A minibinder against a heavy metal-responsive transcriptional regulator

The binder covered a mostly helical surface of a heavy metal-responsive transcriptional regulator from Gammaproteobacteria. The patch included a tyrosine, a cluster of arginines and a short loop running into a helix. Nothing here was measured: the structures and the binding outcomes are all computed predictions.

Target sequence: MQLKIGELAQKTHVSTATLRYYEQCGLLSQANRADNGYRYYPEEAVQQVEFIKKAQQLGFSLQDIQAILRIKQAGQQPCGVVKQILADKIAQVQAQLRHLQQLEAELLHYQAQWQQQETANLGGRICGLIEEVEVKF

Starting binder, 93 residues: GDDDDDDEEEERQMRKDMKEFAKEMMEKFEDLVNGPDDDEGPFLTKLKIRQTMEDFAFFMKVMMEQAHSDEDKEMAKEFKKEFKELVKKFKAR

Backbone model:
Amino acid sequence: MQLKIGELAQKTHVSTATLRYYEQCGLLSQANRADNGYRYYPEEAVQQVEFIKKAQQLGFSLQDIQAILRIKQAGQQPCGVVKQILADKIAQVQAQLRHLQQLEAELLHYQAQWQQQETANLGGRICGLIEEVEVKF
Amino acid sequence: GDDDDDDEEEERQMRKDMKEFAKEMMEKFEDLVNGPDDDEGPFLTKLKIRQTMEDFAFFMKVMMEQAHSDEDKEMAKEFKKEFKELVKKFKAR
């Protein structure tokens, strides 16, 4: 069965502008224009949009999704590409986790050093603990 | 004539739709940056922000590749300028 763009938008909870963009970049099958002037999408378009939404929730970019769908449209299995994209996303997350862990370790180091220092009212200084930290440029 | 009006109307509607999509992406970015938080914490918010920036960059690439007129190119430059200003506001915080 075929759907008007408004029906597709309502079923998938995305704007008609988003659906037109998906069509423009090849993520969604092009609509057929009927004699009445309306654009009609095949019923499979609902599943295509839901796939795009789910892939975005998993961190795939629209460019990644385009690559996946082009392989499927060529009659091939895109699972290898999907696995590689997922591995790249995991590596990116792991790199950010390592950065946060390094920051945590640095903060804990200064906390341990500062626990044994007396704080004094030093006129003109904001805080000696922070002011004595060396910052590389 | 009258026969070519449908094609020009389709082009105008396509430009309108792309402007609306760009607006939606910029609003999504602004909501992520200015939103009070969500239960997922600031690390996941940063990932969503990066994802939105990547998707906007891809949108700009598609717009430039499909540009056939000076009007299309100027529209793409305007979107790029507006998005750069939003990113500046985020970094200024």

On the binder's first helix, E10 and D17 formed salt bridges with the target's arginines, M18 and F21 lay against target Y21, and E24 hydrogen-bonded to target S15 and T18. The second helix reached from target Q96, past the G59 to S61 loop, to Y21. Each round changed the working design, meaning the best binder up to that point.

Our model suggested that the first round, D3L+E54K+V62F, enhanced recognition of the target. Binder V62 had touched target Y21 and C25, and the larger phenylalanine also reached Q24, while binder Q66 lost its hydrogen bonds to that residue. Position 3, in a loop, made no steady contact, and position 54 gave up only glancing ones. Fuller coverage by the ring was a plausible explanation, though it was not tested alone. All three changes were carried forward.

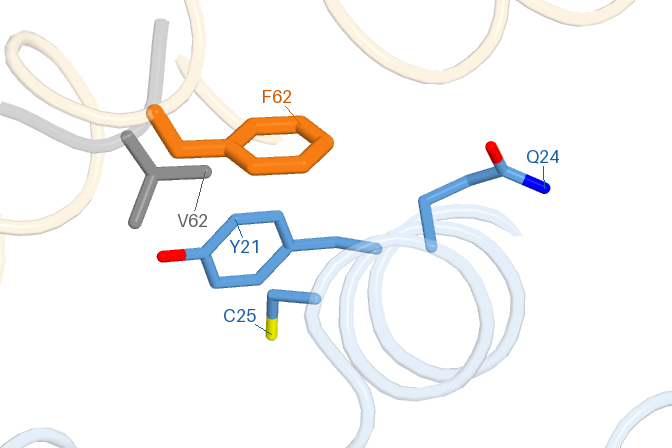
V62F beside target Y21, Q24 and C25, with the old side chain gray, the new one orange and the target residues blue. Here and below, any dashes link polar atoms that lie close in one sampled model; the text follows the consensus of the predictions, so the two can differ.

F21M+F43L+F58M came next and was a predicted impairment, a large one. Binder F21 had rested on target T18 and Y21, F43 on Q96, and F58 across Y21, L62, Q63 and Q66. The variant could not be placed reliably. Since the replacements were all hydrophobic, ring shape may have mattered at one or more of these sites.

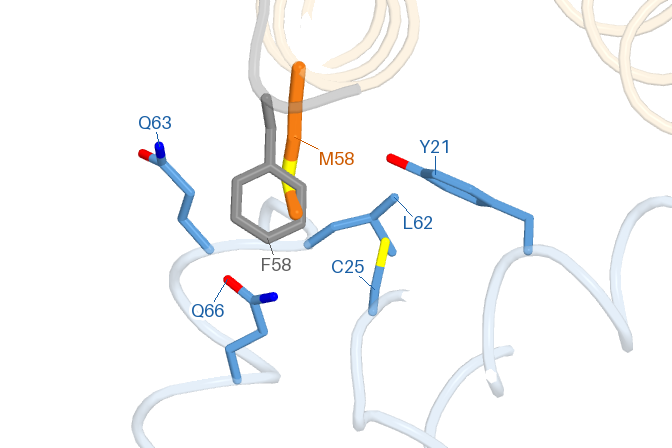
F58M with target Y21, L62, Q63 and Q66.

Relative to the working design, E10W+F43S+Q51K was predicted to bind far worse. Tryptophan could not replace the salt bridges from binder E10 to target R20 and R39, and serine offered target Q96 much less surface. Binder Q51 had hydrogen-bonded to the backbone of target F60. With no dependable model of the complex, the new contacts were unknown.

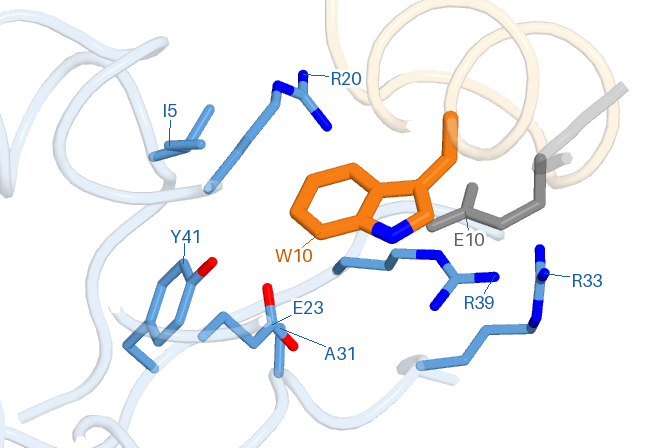
E10W with target R20, R33 and R39.

In round four, the model suggested that E10D+E24R+F58L severely hindered recognition, and no convincing binding mode emerged. Aspartate kept the charge of binder E10 but shortened its reach toward the arginines. E24R put a long cation where a carboxylate had accepted hydrogen bonds from target S15 and T18, and F58L removed a broad ring. Any of these could have contributed.

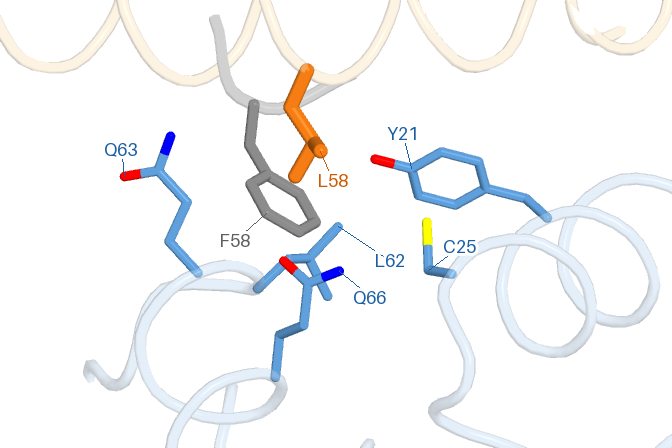
F58L with target Y21, C25 and L62.

E10K+M18A+Q51H was also a large predicted impairment, with the binder's position left uncertain. Lysine would have brought positive charge toward target R20 and R39, and alanine removed most of the side chain that had met target Y21. Histidine may have fitted the target loop differently from glutamine, but its share could not be separated.

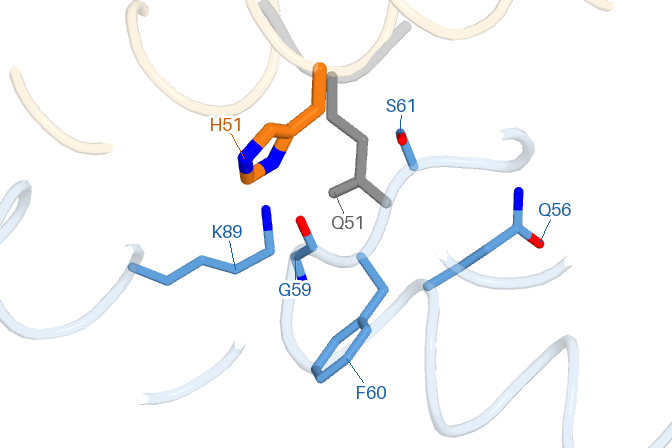
Q51H with target Q56, G59, F60 and S61.

Compared with the working design, D6R+F58L was computed to bind much more weakly. It too gave no trustworthy complex, but it was more informative, because binder D6 had made no steady contact. Suspicion therefore fell mainly on F58L, as leucine may be too small to span target Y21, L62, Q63 and Q66. An effect of the charge reversal at position 6 remained possible.

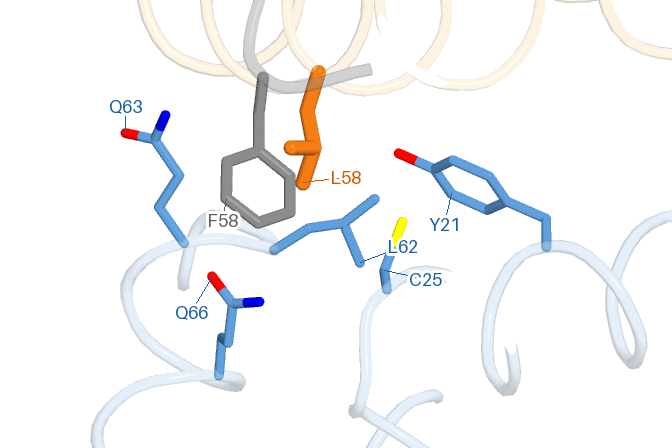
F58L with target Y21, L62, Q63 and Q66.

The model indicated that E20K+Q51L+F59V greatly hindered recognition. Binder K20 still touched target A17, and V59 still touched Y21. L51 stayed against target G59 and lost the hydrogen bond to the F60 backbone, while it and binder K54 and D55 gained contact with target S61. These shifts did not readily explain so large a drop; a smaller side chain against Y21 or added positive charge near the arginines may have contributed.

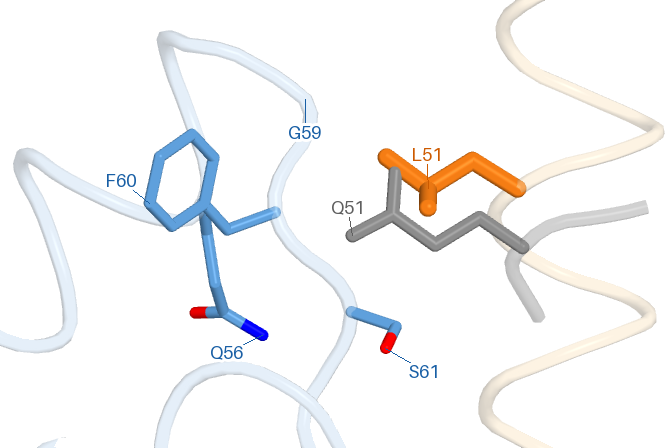
Q51L with target G59, F60 and S61.

Round eight, M18A+F21Y+F58D, brought a severe impairment in predicted binding. All three original side chains had touched target Y21, and the variant had no credible placement. Trimming one, adding a hydroxyl to another and putting a charge on the third presumably spoiled the nonpolar surroundings of that tyrosine.

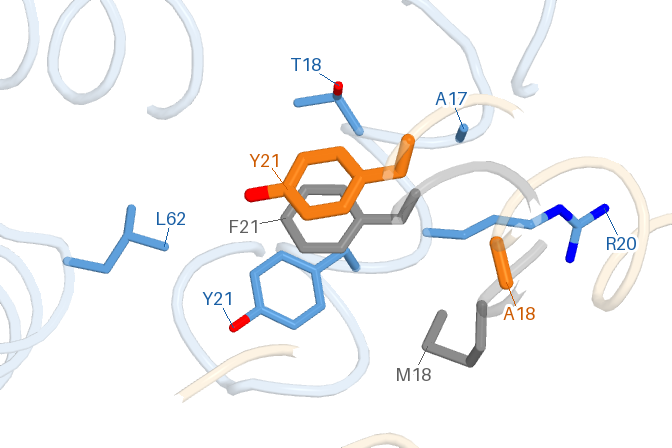
F21Y and M18A with target A17, T18, R20 and Y21.

Against the working design, D17S+F43Y+F58L was predicted to bind far worse. Binder D17 had lain along target R20, where serine would remove a complementary charge, and F43Y added a hydroxyl near target Q96. The new contacts could not be established, but F58L had now fared badly with three different sets of partners.

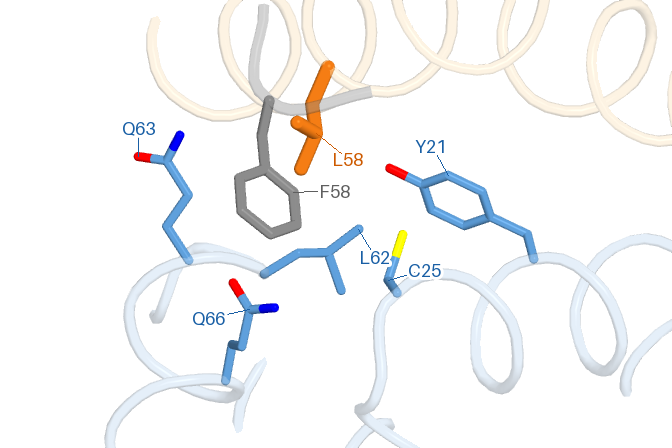
F58L with target Y21, L62 and Q66.

Our model suggested that E10L+M14F+F62Y hindered recognition, though less severely. Binder F14 kept the contact with target Q24, and Y62 kept those with Y21, Q24 and C25. L10 lost the salt bridges to target R20 and R39, which seemed the likeliest cost. Elsewhere, binder Q51 lost its backbone hydrogen bond and D55 gained a hydrogen bond to target Q56. The working design remained that of round one.

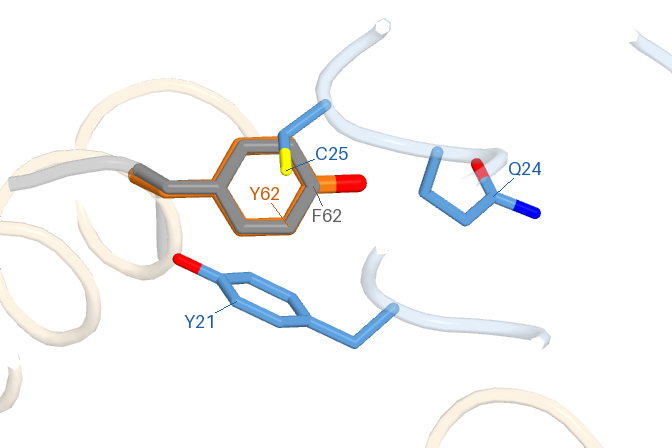
F62Y with target Y21, Q24 and C25.

M14N+Q51R, in round eleven, was a predicted improvement. Where binder M14 had simply leaned on target Q24, asparagine hydrogen-bonded to both R20 and Q24, a sensible match for that polar patch. R51 gave up the hydrogen bond to the target F60 backbone but stretched along Q56, G59, F60 and S61, and binder D55 also met S61. That bond was evidently dispensable. Either change could have supplied the gain, and both were kept.

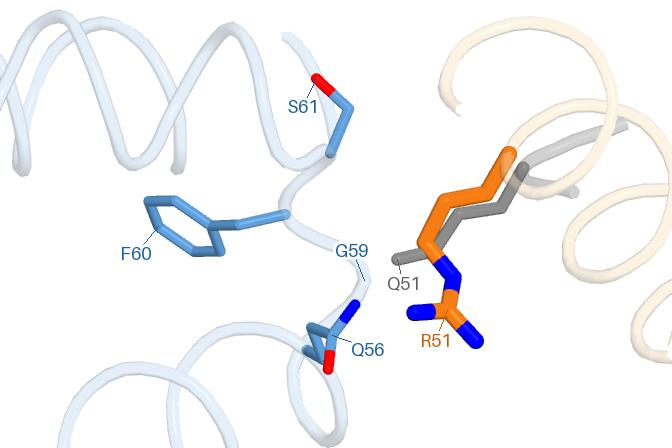
Q51R with target Q56, G59, F60 and S61.

Relative to this new working design, L44R+I49M+F79L was predicted to bind better. None of these positions, on the binder's second and third helices, touched the target steadily before or after. Binder M18 gained contact with target R20 and F21 with A17, while F58 lost contact with Y21. The helices may have settled differently, but the contacts gave no clear cause. All three changes joined the working design.

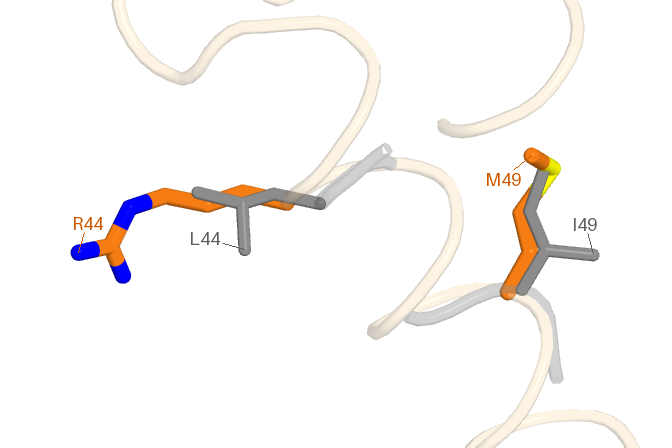
L44R and I49M, with no target residue near enough to draw.

The model suggested that E10N+F21H+D55M strongly hindered recognition. Binder E10 had by then paired with target R33 and R39, F21 had covered A17, T18 and Y21, and D55 had hydrogen-bonded to the L62 backbone. Removing both carboxylates and making the ring more polar plausibly weakened all three sites, although the variant's own binding mode was unresolved.

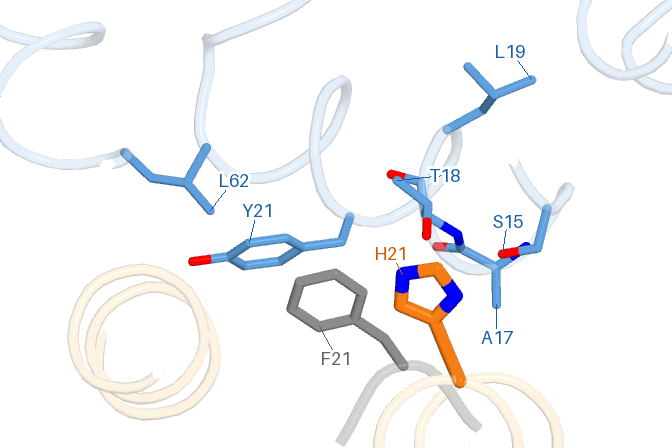
F21H, with the variant laid onto the earlier design's pose, beside target A17, T18 and Y21.

A22G+K28E was roughly a wash for predicted binding. Both positions lay on the binder's first helix and had no lasting target contact in either form, although binder R51 slipped away from target S61. Glycine usually destabilizes a helix, but the pair showed no net predicted cost. Neither change was kept.

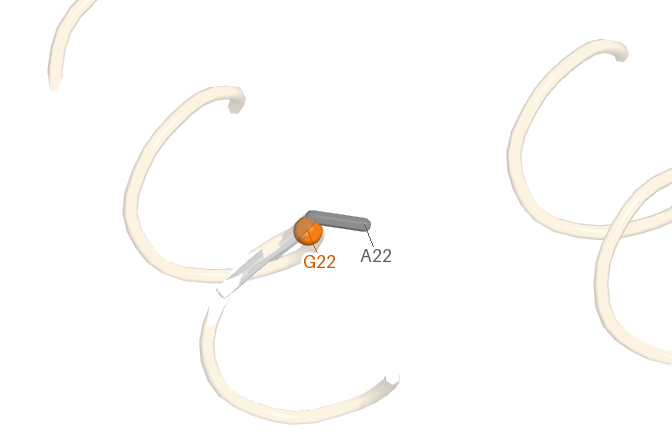
A22G, with no target residue near enough to draw.

Set against the working design, F21I+F43V+D55N was computed to bind far worse. Binder I21 held target A17 and Y21 but lost T18, and V43 left Q96 and only grazed L100. N55 preserved the hydrogen bond to the target L62 backbone but lost S61. Binder E10, N14 and D17 also lost some of their interactions with the arginines, though Q13 reached target R20 and F58 regained Y21. The smaller, branched side chains may have seated the binder less well.

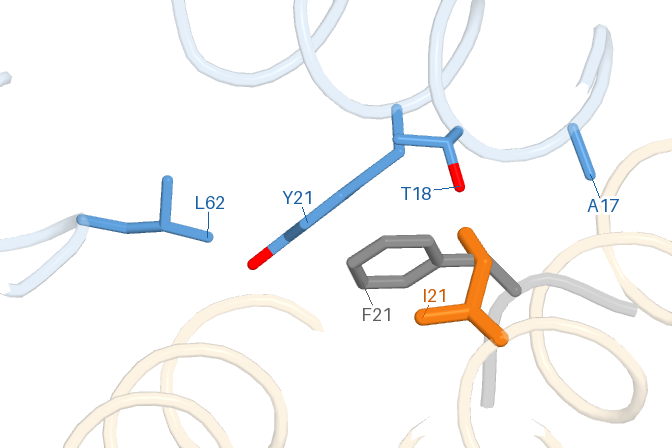
F21I with target A17, T18, Y21 and L62.

Our model suggested that D17E+R50K+F62L sharply hindered recognition. Binder D17 had formed a salt bridge with target R20, F62 had covered Y21, Q24 and C25, and R50 had only brushed Q96. The changes were chemically mild, yet no reliable complex resulted. The longer acid or the missing ring seemed the likelier cause, and the working design stood.

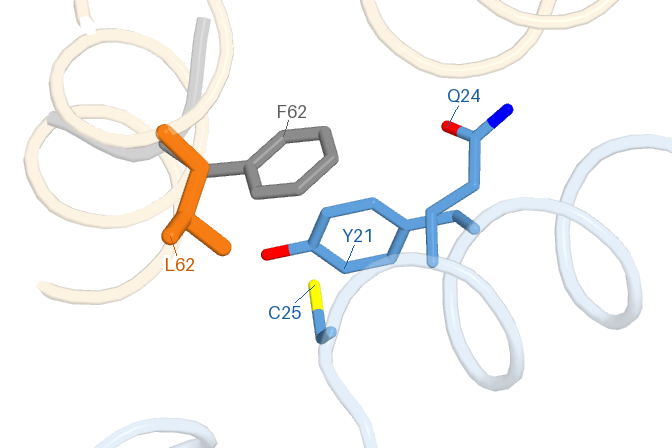
F62L with target Y21, Q24 and C25.

The best design overall came from round twelve and carried D3L+M14N+L44R+I49M+Q51R+E54K+V62F+F79L. It was predicted to bind far better than the starting design, with a confidently modelled interface.

Final sequence: GDLDDDDEEEERQNRKDMKEFAKEMMEKFEDLVNGPDDDEGPFRTKLKMRRTMKDFAFFMKFMMEQAHSDEDKEMAKELKKEFKELVKKFKAR

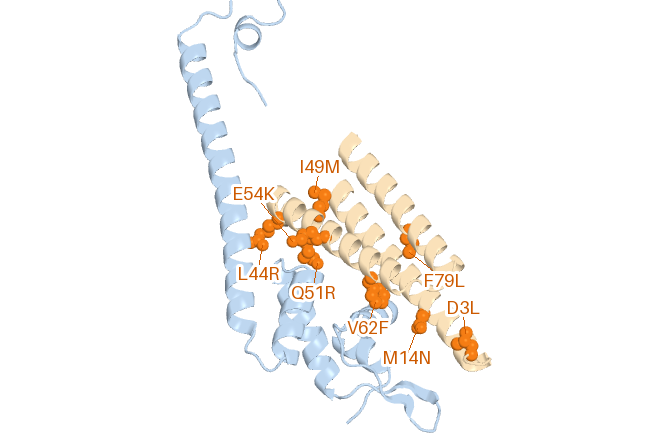
The final complex, with the target pale blue, the binder pale orange and the side chains that differ from the start as orange spheres.

Taken together, the predictions favored a nonpolar cover for target Y21, supplied by binder M18, F21, F59 and F62, with F58 against target L62, Q63 and Q66 and F43 against Q96. Around it they favored polar partners: the acids E10 and D17 for the target's arginines, the small amide N14 for R20 and Q24, and E24 for S15 and T18. At the target loop they favored the long R51 side chain, with D55 hydrogen-bonding to the L62 backbone.

Because changes always came in groups, these preferences remained inferences, best supported at binder positions 10, 21 and 58. The predictions argued against shrinking the interface phenylalanines or making them more polar, trimming M18, and removing, reversing or even resizing the acids that faced the target's arginines.